Target, a leucine-rich repeat domain-containing protein from Enterobacteriaceae: MEIQKLSKLSDLIVEKPITISALNNLSNLSIQYLQLSKGKFESFDGLFNIQSLLKLELHFCNVCNLSGLKILSSVSDIEMWNCKKIIDIKPLADIKSVKRIYIMGCSVNMDDNNLCDYFKSRGFTKIRYEPNRSDTLFEAIR

Starting minibinder: SIEEAFARVRARHPDQAEILEQSFELDDGTGRIRVPDGPAYADDDPEINARFDRLLDEFLAALVAQ

In silico complex, binder last:
Amino acid sequence: MEIQKLSKLSDLIVEKPITISALNNLSNLSIQYLQLSKGKFESFDGLFNIQSLLKLELHFCNVCNLSGLKILSSVSDIEMWNCKKIIDIKPLADIKSVKRIYIMGCSVNMDDNNLCDYFKSRGFTKIRYEPNRSDTLFEAIR
Amino acid sequence: SIEEAFARVRARHPDQAEILEQSFELDDGTGRIRVPDGPAYADDDPEINARFDRLLDEFLAALVAQ
């Protein structure tokens, strides 16, 4: 009954630049899916937890530093597409709730052995890395 | 509902009704809001971006208040 009356927001898709300050207003909502395109923020410093959030997708964002994403307590799936400024994806393995990471077309300069070992040490048992594509693919699942 | 929250924000800003209608695609059935990409020059205009951010903040607040 109350569940049937819920016309609450579940999915938010923002295809234009948005700030971390604006994103922090989402902490008061029960969204489960967030897709961001063209974000100009360089880090997630100052991001608030979005306690309900299960999946985050980034497309064409300028972000470099991913360590601030560790605040997200429930995110299980992270995808990143064509985010050309990321310097290190290892912080994604340290987000305890994350079960699946999919990275496509992010020009990350990866040492294959070091990256895979890092993710394996965090319990990622299935790793797919295809560097010879025109867009590099990295996927890790635990 | 998402559409009820949006209608309240739209009613508070009759001078911006067209911008609001163009800025948000709503689907109450799936619980989805999409904010589509705008014209390229709008992305670079700080005043337009600030107006959009304020309207987005109001819309999100209206959703929380329901």

All structures and binding effects described here were computed; none were measured.

## Variant 1: S1H/L63W

Computationally, the binder carrying S1H/L63W bound far less favorably than the starting design, which remained the parent sequence. S1 had grazed target S7, and L63, in helix 3, had grazed target L9 and L29. The variant could not be placed reliably. Tryptophan may have been too bulky, but neither change was tested alone.

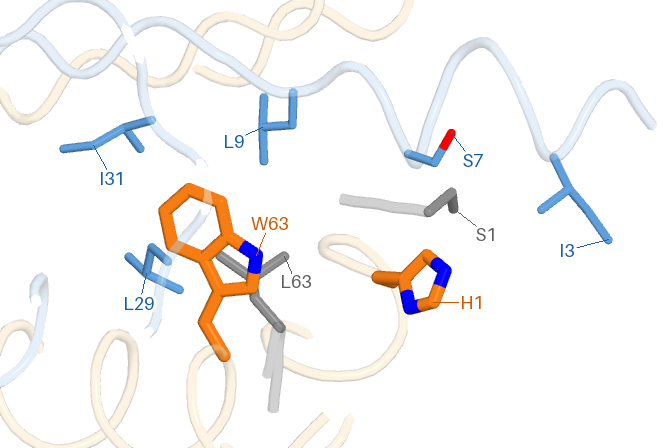
S1H/L63W near target S7, L9 and L29, with old side chains gray, new ones orange and target residues blue. Dashes in these pictures mark polar contacts in a single prediction; the text counts only contacts that most of the models share.

## Variant 2: I33K/L60F

For I33K/L60F, the prediction was a large setback. I33, in strand 2, had rested against target L9 and L12 while its backbone hydrogen-bonded to target D11 and I13. L60, in helix 3, had contacted target L26. No convincing complex formed, perhaps because of a charge among leucines, the larger ring, or both.

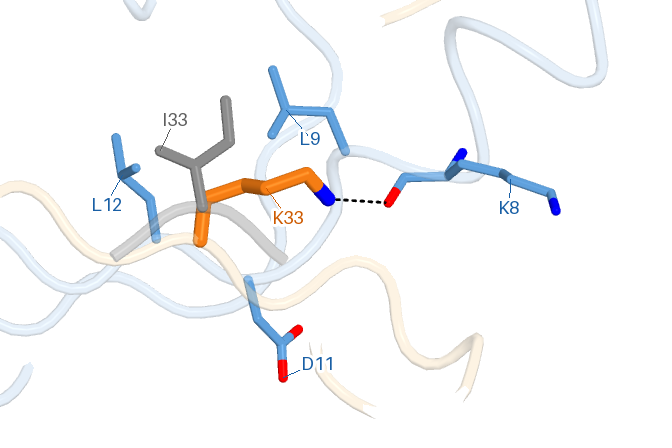
I33K beside target L9, D11 and L12.

## Variant 3: I33N

I33N appeared to leave predicted affinity much lower. The binder lost its defined position. Asparagine is close to isoleucine in size but polar, which suggests that target L9 and L12 needed a hydrophobic partner in addition to the backbone pairing.

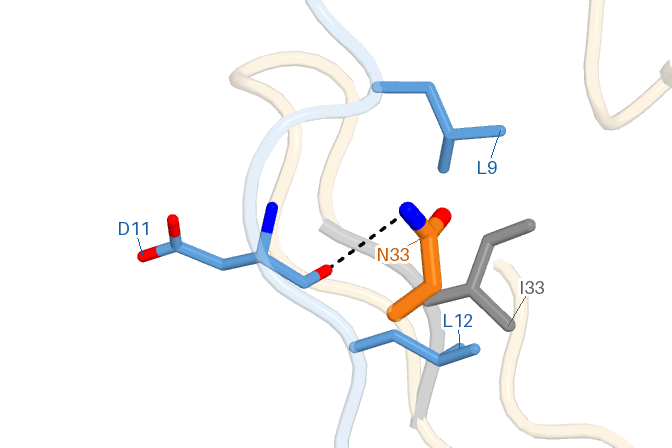
I33N with target L9, D11 and L12.

## Variant 4: D57G

Modelled binding under D57G was improved. D57, in helix 3, had hydrogen-bonded to target N25. Glycine only brushed that residue, but binder L56 gained contact with target I18. Glycine usually destabilizes helices, so the benefit may have come from better nonpolar packing once the aspartate was gone. This became the parent sequence.

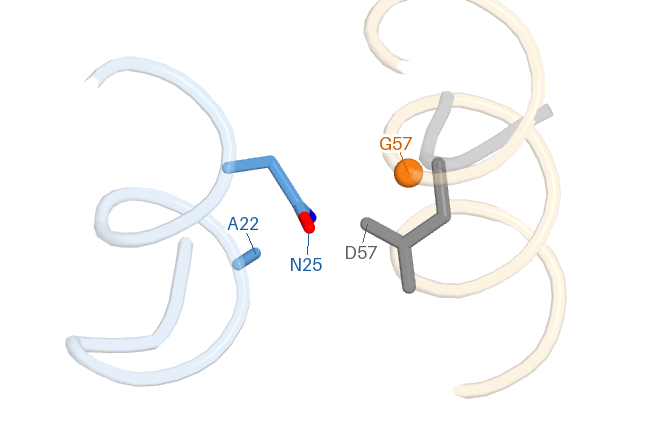
D57G near target A22 and N25.

## Variant 5: A65G

A65G, compared with the parent sequence, was predicted to reduce affinity sharply. A65, near the end of helix 3, had no persistent target contact, so contacts don't explain why the variant lacked a reliable placement. A weakened helix is one possibility.

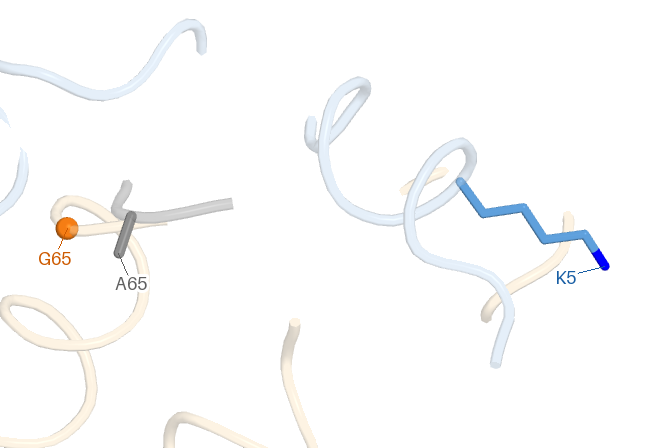
A65G with target K5.

## Variant 6: R32T/D53S

The R32T/D53S variant showed much poorer predicted binding. R32, in strand 2, had lain against target D11 and I13, forming a salt bridge with the aspartate. D53, in helix 3, had hydrogen-bonded to target T19 and contacted target A22. No dependable binding mode emerged, and this pair alone could not show which change was responsible.

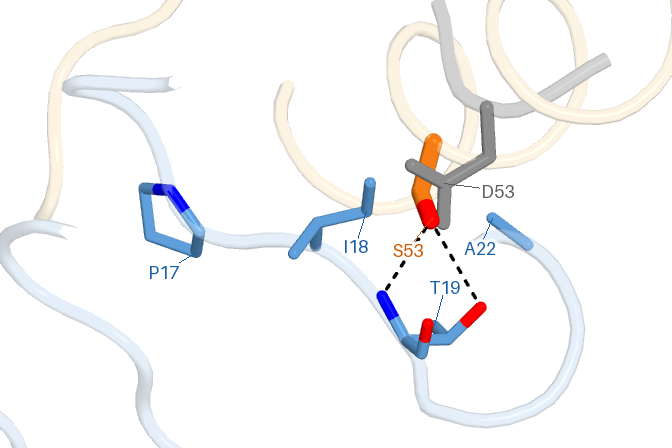
D53S among target P17, I18, T19 and A22.

## Variant 7: A42P/D53S

In the calculations, the binder carrying A42P/D53S bound far less favorably than the parent sequence. Loop position 42 had no lasting target contact before or after. S53 hydrogen-bonded to the side chain and backbone of target T19 but no longer contacted target A22. Binder I2 also lost target L9. New interactions, including a salt bridge from binder D43 to target K38, apparently did not compensate.

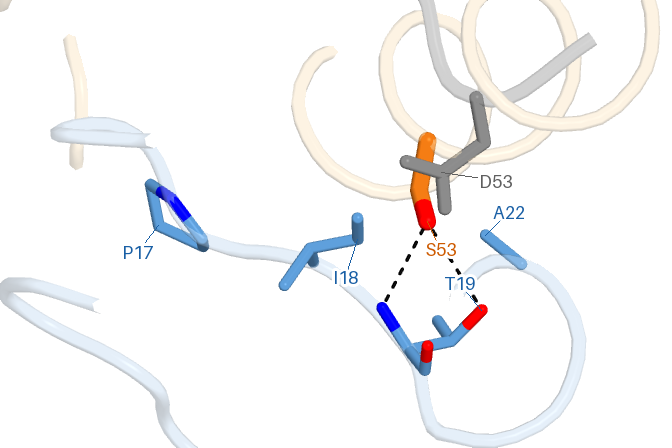
D53S beside target T19 and A22.

## Variant 8: T30Q/D53S

T30Q/D53S amounted to a large computed setback. Loop residue 30 only skimmed target S10 either way. S53 contacted target I18 and hydrogen-bonded to target T19, while binder I2 and L63 both lost target L9. Three poor results sharing D53S cast suspicion on the serine, although it was never isolated.

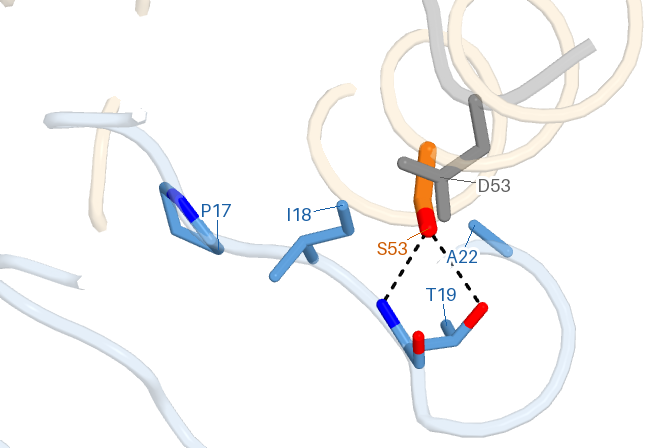
D53S with target I18, T19 and A22.

## Variant 9: I33F

It seemed from the prediction that I33F left affinity far lower. The binder had no trustworthy placement. Phenylalanine is hydrophobic, so the spot beside target L9 and L12 probably also selected for size and shape, favoring the branched, strand-friendly isoleucine.

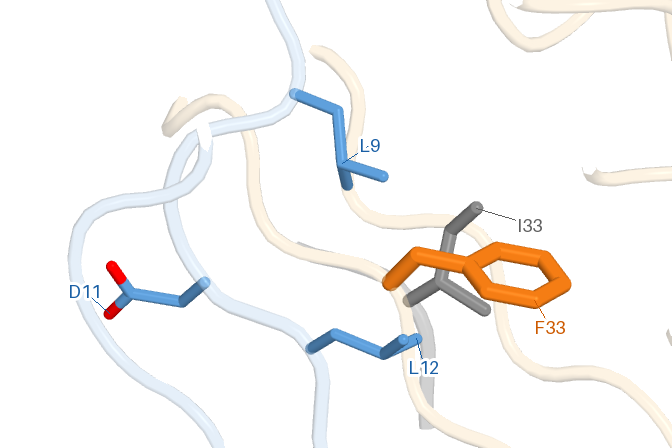
I33F near target L9, D11 and L12.

## Variant 10: R34Q/V35R

Predicted binding under R34Q/V35R was severely impaired. In strand 2, Q34 still touched target E15 but gave up arginine's salt bridge to it and the contact with target I13. R35 retained valine's interactions with target E15 and K16, yet lost the backbone pairing with target I13 and the packing against target V14. The binder shifted, and its R32 left target D11. Either change could have disturbed the strand pairing.

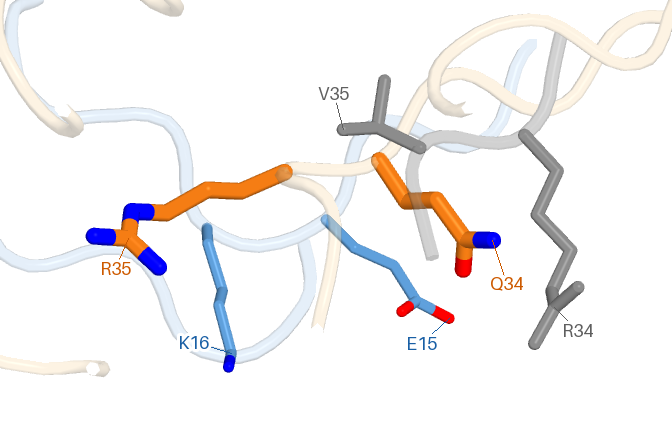
R34Q/V35R near target E15 and K16, with the old binder laid onto the new pose.

## Variant 11: I33Y/R34Y

I33Y/R34Y was predicted to reduce affinity greatly relative to the parent sequence. No well-defined complex resulted. A ring at binder position 33 may again have crowded target L9 and L12, and tyrosine could not replace R34's charge opposite target E15.

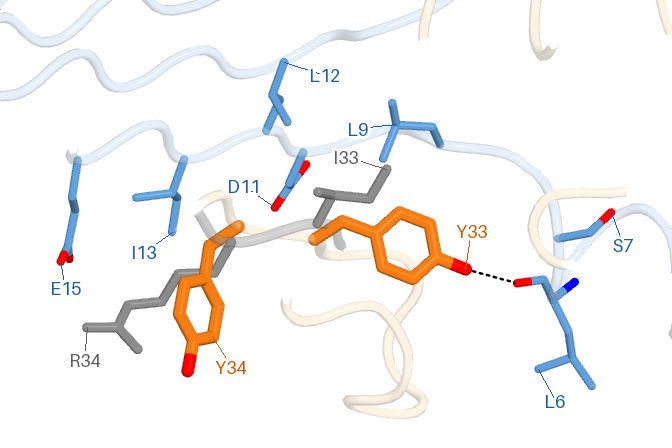
I33Y/R34Y with target L9, L12, I13 and E15.

## Variant 12: F52D/V64N

The F52D/V64N variant showed poorer modelled binding. Both helix 3 positions kept their neighbors and added polar bonds: D52 formed a salt bridge with target K16, and N64, beside target N28 and L29, hydrogen-bonded to the backbone of target N25. However, binder I2, V35 and L60 lost target L9, V14 and N25, respectively. Polar groups must shed water to pair up, so the new bonds may not have repaid the lost packing.

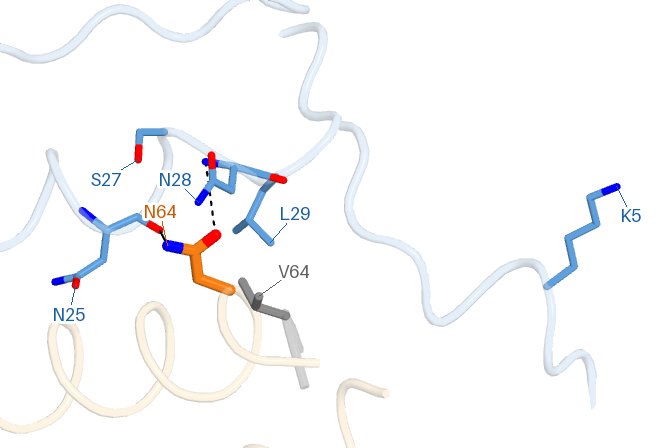
V64N among target N25, N28 and L29.

## Variant 13: D37A/L63F

Computationally, D37A/L63F bound much less favorably than the parent sequence. Loop residue D37 had contacted target E15 and formed a salt bridge with target K38, while L63 had leaned on target L9. The variant's position was uncertain, and either the missing charge or the added bulk could have been responsible.

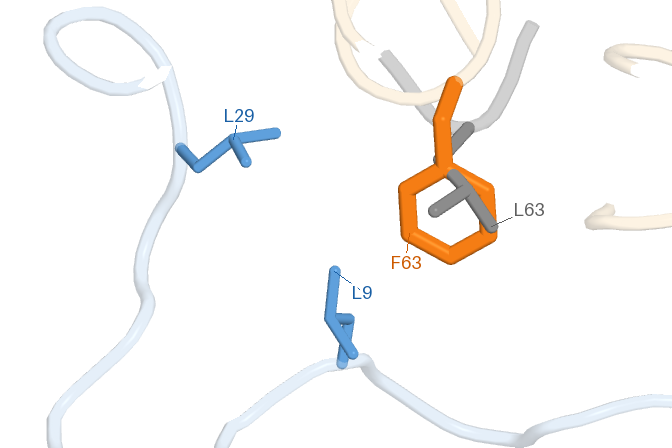
L63F beside target L9 and L29.

## Variant 14: L63V

L63V came out as a predicted setback. The shorter valine hardly reached target L9, and binder L56 and L60 lost target I18 and N25, respectively. Leucine's reach and greater helix preference probably helped seat helix 3.

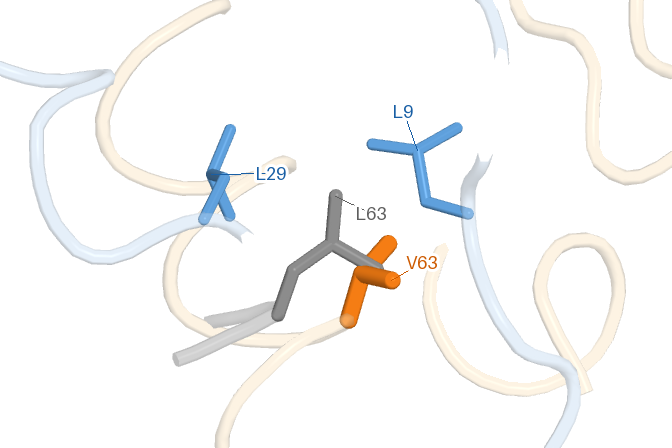
L63V beside target L9 and L29.

## Variant 15: Q66E

Q66E seemed to leave computed affinity about where it was. The binder's last residue made no sustained target contact in either form, which plausibly explains the tolerated charge. Binder D53 gained packing against target T19, but the change was not kept.

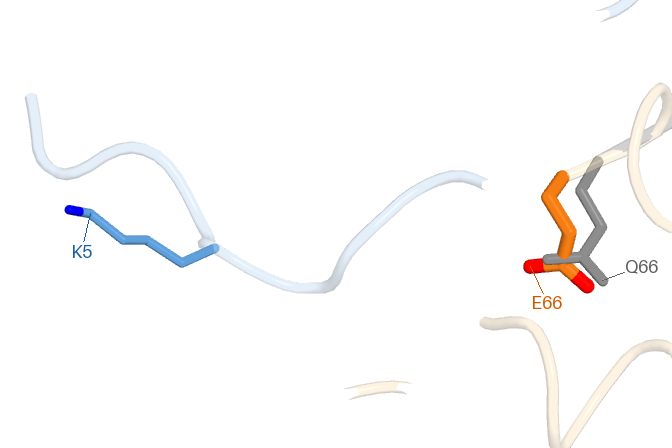
Q66E with target K5.

## Variant 16: R34Y/D53L

Under R34Y/D53L, modelled binding was badly impaired. Y34 stayed against target I13 but traded the salt bridge to target E15 for a hydrogen bond. L53 contacted target I18 and A22 without aspartate's hydrogen bond to target T19. The binder moved, and its I2, L56 and L60 lost contacts, suggesting that one or both original polar interactions had helped align it.

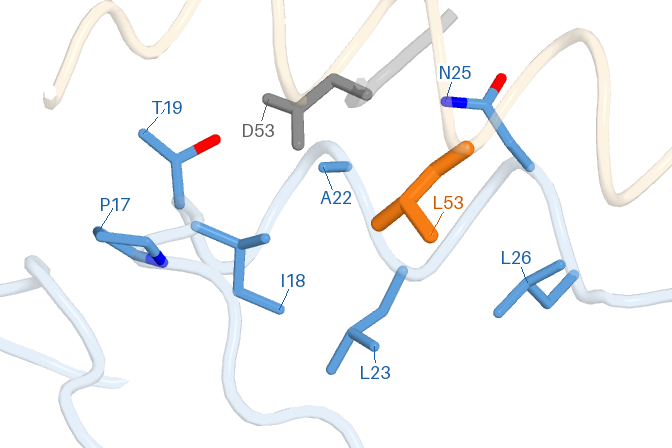
D53L among target I18, T19 and A22.

## Variant 17: I2W

Against the parent sequence, I2W was predicted to reduce affinity steeply. I2, in helix 1, had nestled against target L9, and with tryptophan no credible arrangement was found. Binder I33 and L63 shared that leucine, probably leaving little room for a large ring.

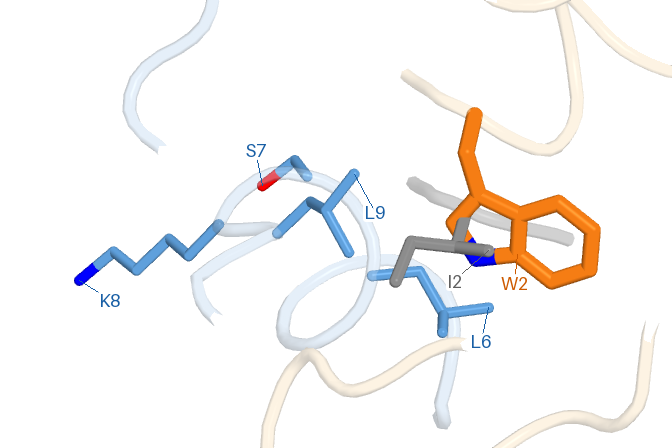
I2W near target L6, S7, K8 and L9.

## Variant 18: R32T/F52I

The R32T/F52I variant showed better predicted binding. T32 still touched target D11, though without the salt bridge or the contact with target I13, and I52 replaced phenylalanine against target K16. Binder D37 gained a backbone hydrogen bond to target E15, binder D43 a salt bridge with target K38, and binder N49 contact with target P17.

Threonine suits strands, and the smaller side chains may have allowed a closer fit, but neither change can take sole credit. The result also pointed toward D53S as the likelier problem in variant 6. Both R32T and F52I were kept.

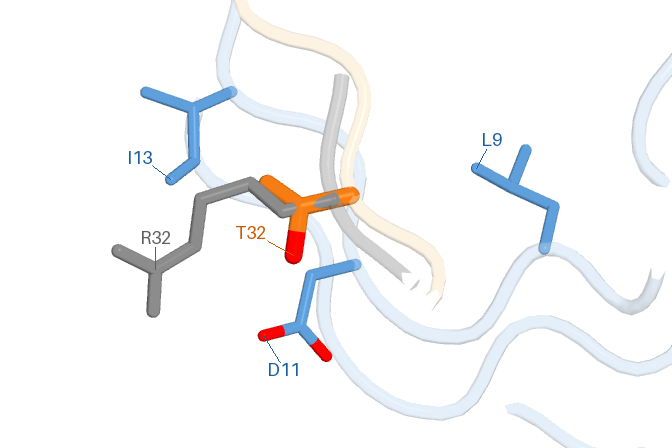
R32T with target L9, D11 and I13.

## What the predictions favored

The best design carried R32T/F52I/D57G and was predicted to bind far better than the start, with a confidently modelled interface.

Final sequence: SIEEAFARVRARHPDQAEILEQSFELDDGTGTIRVPDGPAYADDDPEINARIDRLLGEFLAALVAQ

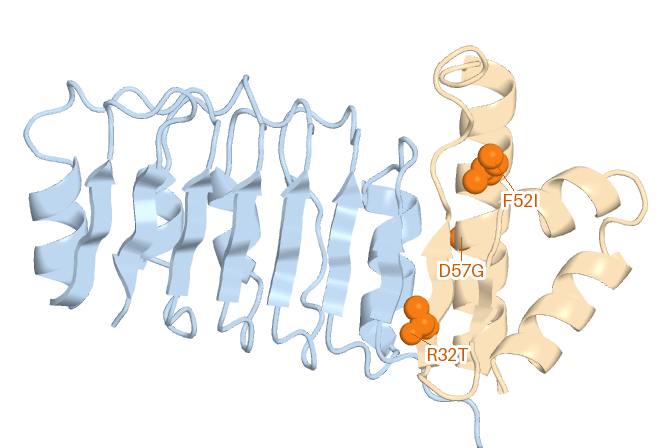
The final complex, with the target pale blue, the binder pale orange and the R32T/F52I/D57G changes as orange spheres.

The predictions favored a binder strand, residues 31 to 35, paired backbone to backbone along target S10 to E15. It did best with isoleucine at 33 against target L9 and L12, arginine at 34 opposite target E15, and valine at 35 beside target V14. Aspartates at binder loop positions 37 and 43 complemented target K38.

Medium-sized aliphatic side chains supplied much of the rest: binder I2 and L63 at target L9, L56 at target I18, and L60 and V64 around target L29. Aspartate remained the preferred partner for target T19 at position 53. Glycine beat aspartate at 57, and threonine at 32 with isoleucine at 52 helped as a pair.

The predictions argued against polar or aromatic residues at 33, tryptophan at 2, valine at 63 and glycine at 65. Paired changes also cast doubt on rings at 63 and on replacing R34 or D53. Extra polar bonds did not rescue variants that lost packing around target L9.